Designing a nanobody against a PemK/MazF family toxin

The target is a bacterial type II toxin-antitoxin system toxin of the PemK/MazF family: MITFNKGDVILIPFPFTDLSATKQRPAVIISSDQFNNNHKDIIVMAITSQVPSQIPEDEYLLSSADMKTSGLPRKSVIKLGKVVTMNQSLIIKKLGKIPNNTVTSILNQFNVSIVRHQPVP

The starting binder is a nanobody (VHH): QVQLVESGGGLVQAGDSLRLSCAASGRTSGTFIMAWFRQAPGKEREFVAAINWNYGLTYYADSVRGRFTISKDNAKNTVNLRMNSLKSEDTAIYYCAARVATPGDGGDYGYVKVYWGQGTQVTVSS

Modelled complex:
Amino acid sequence: MITFNKGDVILIPFPFTDLSATKQRPAVIISSDQFNNNHKDIIVMAITSQVPSQIPEDEYLLSSADMKTSGLPRKSVIKLGKVVTMNQSLIIKKLGKIPNNTVTSILNQFNVSIVRHQPVP
Amino acid sequence: QVQLVESGGGLVQAGDSLRLSCAASGRTSGTFIMAWFRQAPGKEREFVAAINWNYGLTYYADSVRGRFTISKDNAKNTVNLRMNSLKSEDTAIYYCAARVATPGDGGDYGYVKVYWGQGTQVTVSS
């Protein structure tokens, strides 16, 4: 059984409902290993290389250390508001992985900035 | 750019087994999913089974789970559907589909395209 892990950076077909073609986009798995092993689906956040000049509170800029193991070819941000549940069979390939402490940080920022909308100190 | 040719369809009796094959040719290097769909007369095309080419993950519609098995042969670029315990409601045209990741340009990751075969008839008589 092939397993995908929390923090894995994967390439996925990003959803279009009415087109014969969809874009490929990187994403990071945020669902736990236990969840991933017990379900056909995983939960991911989208990644983009379109890095804004000022990073909004709903985006997380990957550090140099994060990038080293990620398999991403360009400086990138995680879009914390682009949370997608998807079937694991749709994964095109694994690109790499970001550190577990980075996953913890993005989930904390997701909770503070998006779920609760509390001012970030 | 990807051609899919199904084979193995036919007329069988309820309870019988069939094996469908789908041969992929052309520019197949980006194929990451191969799947079977079916369309019965007067109905919409429905999903049957899929296999992720790179990782071997399989997925089945509830109506066929436990009776059908999807498998792949990497050397021949084929996907097979073994259909056991066939029922009259399995009567349909069975279509092979492939999802193919294409290379990007510039800073883009590229696109996914879907290709379809022409279908093979499966008829299950009671």

The site has two main patches. The binder's CDR1 and CDR2 cover a short helix at target Q88 to L90, neighboring I91 to K94, and I2 and F4 near the N-terminus. CDR3 runs along the target strand T22 to Q24 and reaches L11, P13, P26 and P73. Numbering is sequential along each chain rather than by an antibody scheme.

All structures and outcomes here are computed, with nothing measured in a lab. Each variant mutates the reference, meaning the best design so far, and is compared with it.

1. Y111→G removes a CDR3 tyrosine that rests against target K23 and hydrogen-bonds to target Q24 through its backbone. The result is a predicted gain, and this variant becomes the reference. Glycine gives up the K23 packing but keeps the backbone bond. The ring may be an awkward fit here, though the contacts alone don't explain the improvement.

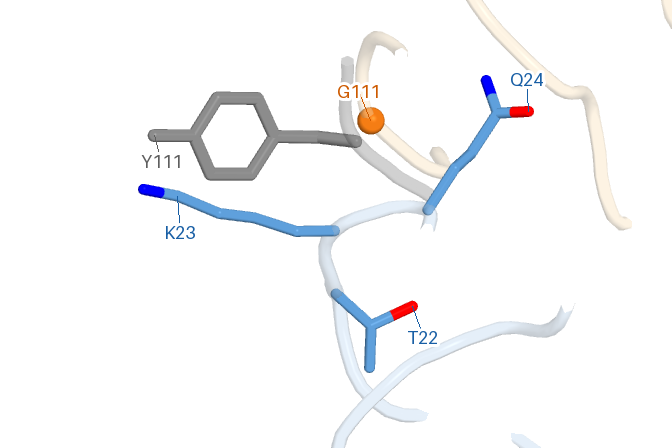
Y111→G beside target T22, K23 and Q24, with the old side chain in gray, the new residue in orange and the target in blue. The close-ups each come from a single predicted structure, whose polar contacts are dashed; the discussion ignores those that don't recur across predictions.

2. Y55→F, D108→A and Y109→M come together. Y55 in CDR2 touches target I2, F4 and K93 and bonds to the K94 backbone. In CDR3, D108 grazes target R74, while Y109 lies against L11, Q24, P26 and P73, its backbone bonded to Q24. The predicted loss is large, so the reference stays. The binder has no reliable modelled placement. Replacing the well-surrounded Y109 ring with a flexible chain is a plausible cause, but the mutations can't be separated here.

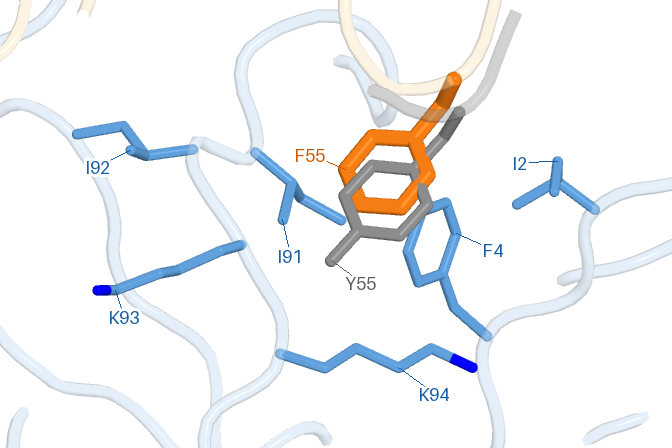
Y55→F with target I2, F4 and I91 to K94.

3. I33→L changes a CDR1 residue touching target L90, and Y59→Q a CDR2 residue leaning on target K40. The modelled interaction gets stronger, and both mutations are carried forward. L33 now sits against target S89, while Q59 meets N87 and hydrogen-bonds to S89. An amide probably suits these small polar neighbors, although leucine's different branching could matter too.

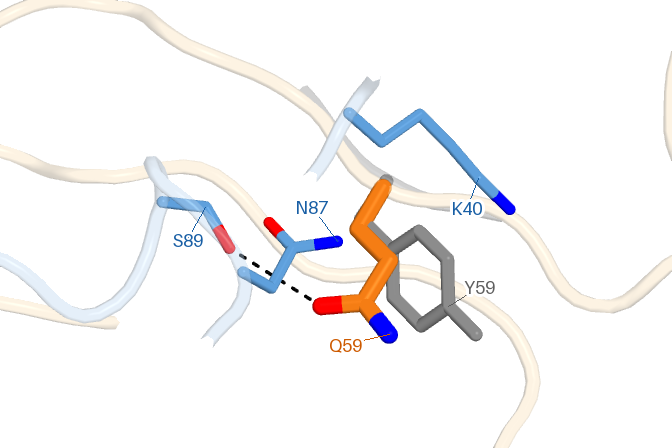
Y59→Q with target K40, N87 and S89.

4. L57→A shortens a CDR2 side chain contacting target F4, Q88 and S89, and Y109→E replaces the ring lying on L11, Q24, P26 and P73. This is expected to reduce affinity, and neither is kept. A57 no longer reaches F4, and E109 only brushes R74. Binder D105 gains a salt bridge to R74, which apparently can't compensate. A carboxylate is likely a poor substitute on that largely nonpolar surface.

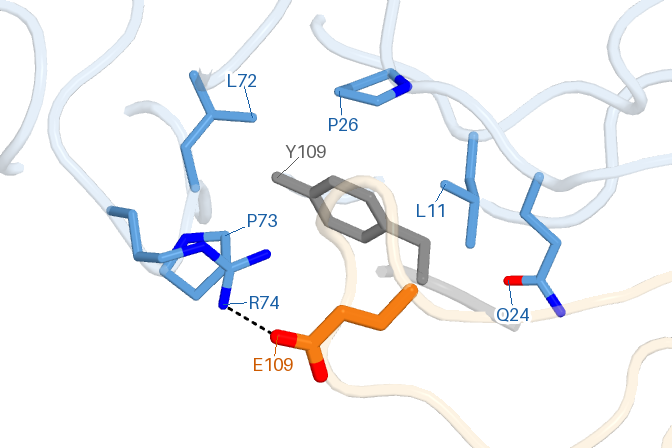
Y109→E with target L11, Q24, P26 and L72 to R74.

5. N52→D is paired with R99→F. N52 in CDR2 touches target S89 and bonds to the backbones of S89 and I91, while R99 in CDR3 lies on P13 and bonds to the T17 backbone. The pair is expected to hurt, so the reference holds. D52 still touches S89 without those hydrogen bonds, and F99 just skims L19. Aspartate cannot donate to backbone carbonyls as asparagine does, which may explain the loss, though position 99 could contribute.

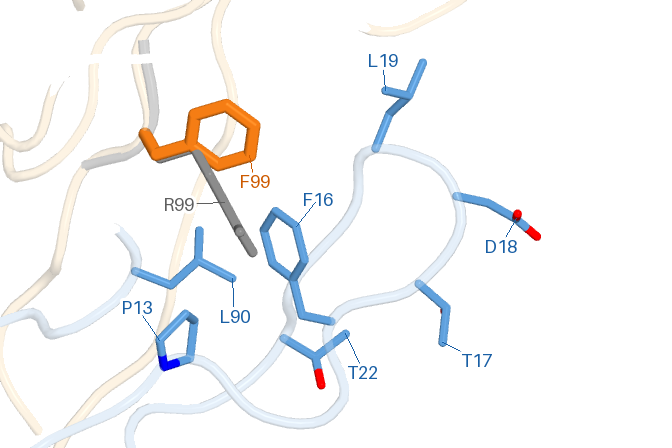
R99→F with target P13, F16 to L19, T22 and L90.

6. G111→L adds a side chain where the binder only makes a backbone bond to target Q24. Predicted affinity is essentially unchanged, and glycine stays. Leucine keeps the bond and restores packing on K23. That packing seems to be worth little, and glycine's flexibility appears unnecessary here.

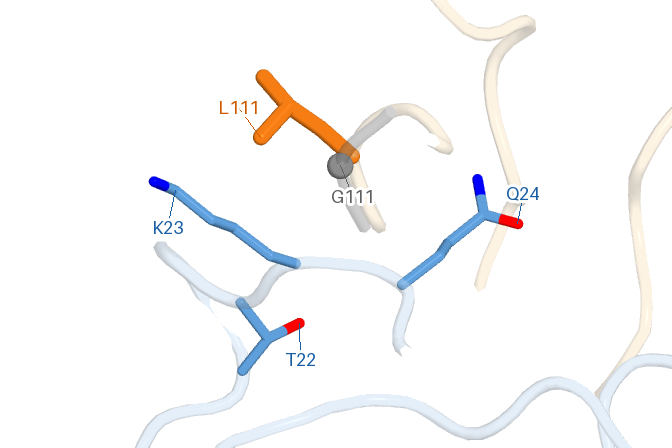
G111→L with target T22, K23 and Q24.

7. G106→E and G110→Y replace CDR3 glycines, the first barely reaching target R74 and the second bonded backbone to backbone with Q24. The modelled interaction gets much weaker, and the variant is dropped. No dependable binding arrangement emerges. A ring at 110 might crowd the strand pairing, but either substitution could distort the loop.

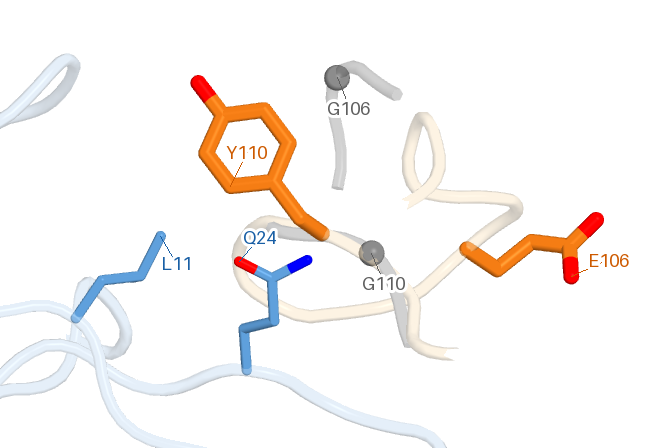
G110→Y and G106→E, with target L11 and Q24.

8. N52→T, R99→Q and D108→F alter the asparagine bonded to the target S89 and I91 backbones, the arginine on P13 and T17, and an aspartate grazing K23 and R74. A large predicted loss leaves the reference in place. T52 touches S89 without the bonds, Q99 moves to L19, and F108 hardly reaches R74. Binder L33, Y55 and Q59 also lose packing, suggesting that the grip around the helix loosens, perhaps for want of N52.

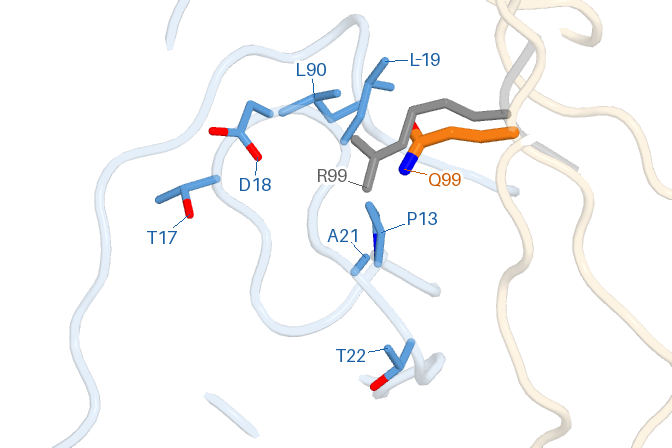
R99→Q with target P13, T17 to L19, A21, T22 and L90.

9. Y109→V, on its own, replaces the tyrosine covering target L11, Q24, P26 and P73. It is expected to reduce affinity and is not adopted. Valine touches K23 instead and loses the backbone bond to Q24. This isolates the position: a short, branched side chain seems unable to span the patch, even though it is hydrophobic.

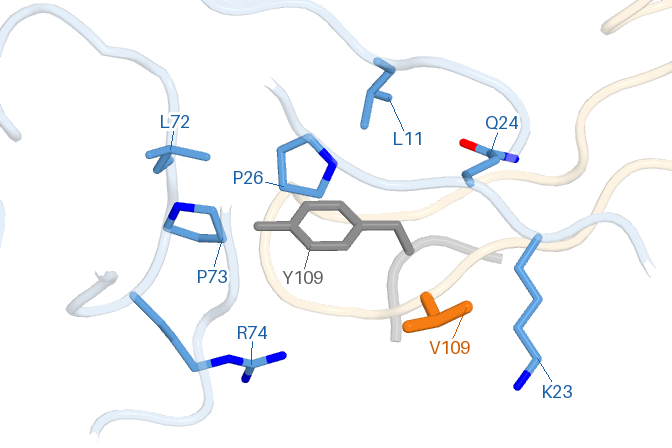
Y109→V with target L11, K23, Q24, P26 and L72 to R74.

10. Y55→E and L57→I both sit in CDR2, where Y55 contacts target I2, F4, K93 and K94, and L57 contacts F4, Q88 and S89. The modelled interaction gets weaker, so both are discarded. I57 keeps leucine's partners, but E55 touches only T3 and F4, and binder N54 loses its bond to the I92 backbone. Losing the ring looks the likelier cause, despite lysines nearby that might attract glutamate.

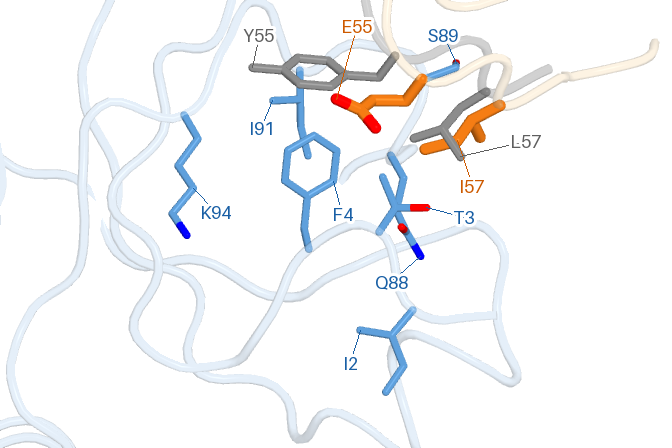
Y55→E and L57→I with target I2 to F4, Q88, S89, I91 and K94.

11. F32→K changes a CDR1 ring resting on target I92, and Y109→W enlarges the one on L11, Q24, P26 and P73. Together they are expected to hurt badly, and the reference stands. K32 still meets I92, and W109 adds L72 and L95, but binder T102 and G111 lose their backbone bonds to Q24. Tryptophan may push the loop out of position, or lysine may be uncomfortable against isoleucine.

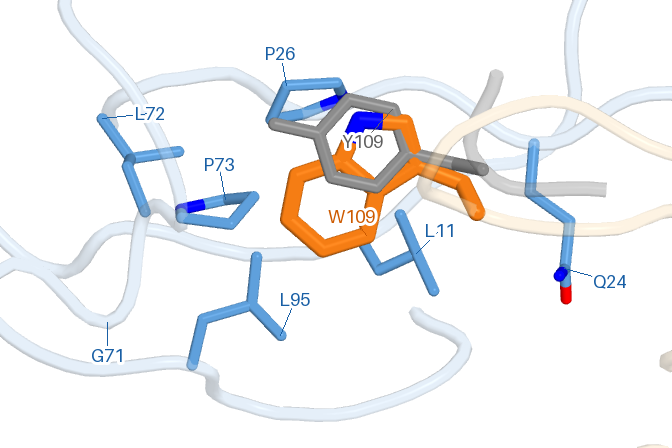
Y109→W with target L11, Q24, P26, G71 to P73 and L95.

12. G110→Y and G111→Q add side chains to the glycines whose backbones bond to target Q24. This brings a large predicted loss, and neither is retained. The complex cannot be modelled with confidence. Since 111 accepts leucine and variant 7 also carries Y110, suspicion falls on position 110, although it is never changed alone.

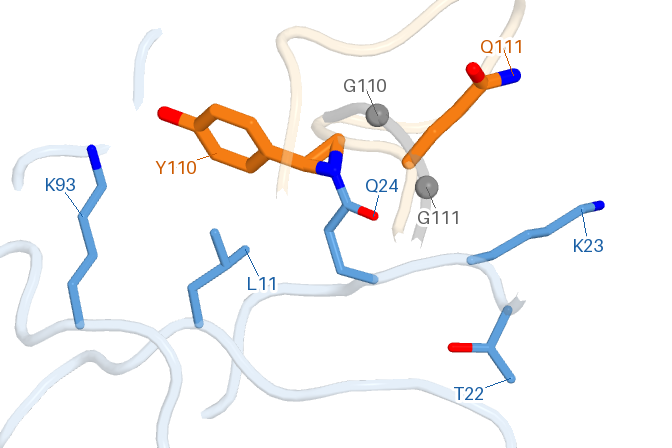
G110→Y and G111→Q with target L11, T22 to Q24 and K93.

13. L33→T replaces the leucine against target S89, and G106→D the glycine at the edge of R74. Affinity is expected to fall, so the reference is unchanged. T33 bonds to the S89 backbone, while D106 finds no lasting partner. The new bond may not repay the lost nonpolar bulk, or aspartate may strain CDR3.

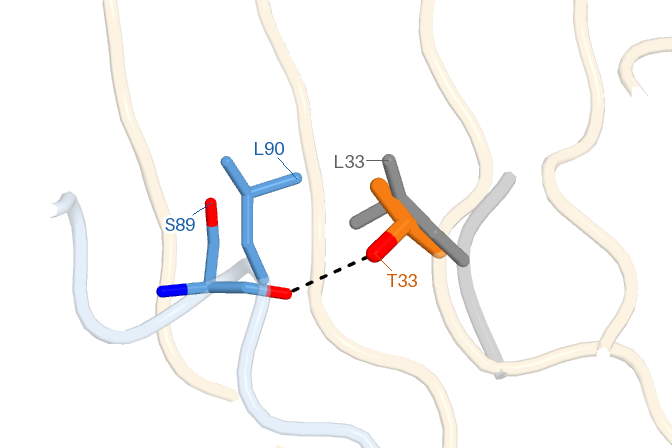
L33→T with target S89 and L90.

14. Y55→F alone removes the hydroxyl from the residue touching target I2, F4 and K93 and bonding to the K94 backbone. The modelled interaction is about as strong as before, and tyrosine stays. F55 loses the bond but keeps the packing and adds I91. The ring seems to do the work, which points to D108→A or Y109→M as the trouble in variant 2.

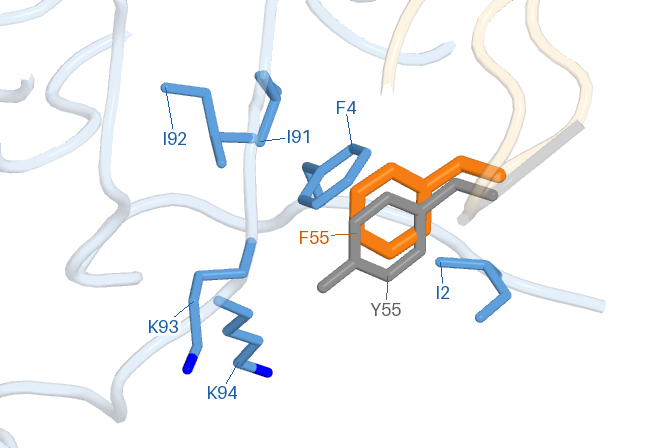
Y55→F with target I2, F4 and I91 to K94.

15. F32→Y, L57→P and R99→H change residues contacting, respectively, target I92; F4, Q88 and S89; and P13 and T17. The combination is expected to enhance affinity and becomes the reference. Y32 stays on I92, P57 keeps Q88 and S89, and H99 only grazes L19. Binder N54 loses its bond to I92, and V112 its packing on P13. These contacts don't explain the gain. Proline might stiffen CDR2 usefully, but no single mutation can be credited.

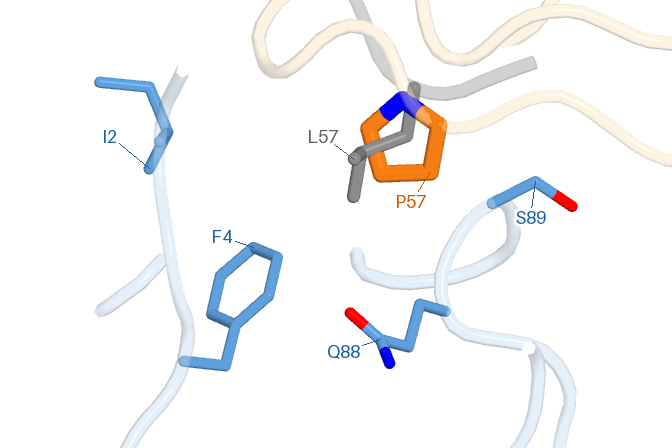
L57→P with target I2, F4, Q88 and S89.

Variant 15 is the best overall, a large predicted gain over the start with a confidently modelled interface. It carries F32→Y, I33→L, L57→P, Y59→Q, R99→H and Y111→G: QVQLVESGGGLVQAGDSLRLSCAASGRTSGTYLMAWFRQAPGKEREFVAAINWNYGPTQYADSVRGRFTISKDNAKNTVNLRMNSLKSEDTAIYYCAAHVATPGDGGDYGGVKVYWGQGTQVTVSS

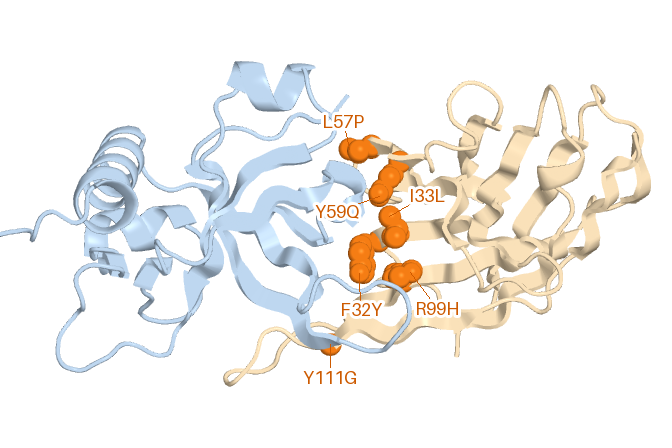
The final complex, with the target in pale blue, the binder in pale orange and side chains that differ from the start as orange spheres.

For this target, the predictions favor a CDR3 whose backbone, at binder 102 and 109 to 112, bonds to target T22 and Q24. They favor tyrosine at 109 over the L11, P26 and P73 patch, glycine at 110, and glycine or leucine rather than tyrosine at 111. On the other patch, they favor an aromatic ring at 55 against target I2 and F4, and asparagine at 52 for the S89 and I91 backbones. Y32, L33, P57, Q59 and H99 are supported only in combination.

The clearest thing to avoid is shrinking 109 to valine. Variants with bulk at 110, lysine at 32 plus tryptophan at 109, or acidic residues at 52, 55, 106 or 109 also fare worse in the predictions, though always with several mutations present. Extra side-chain contacts appear to be a poor trade when they cost the backbone bonds to target Q24.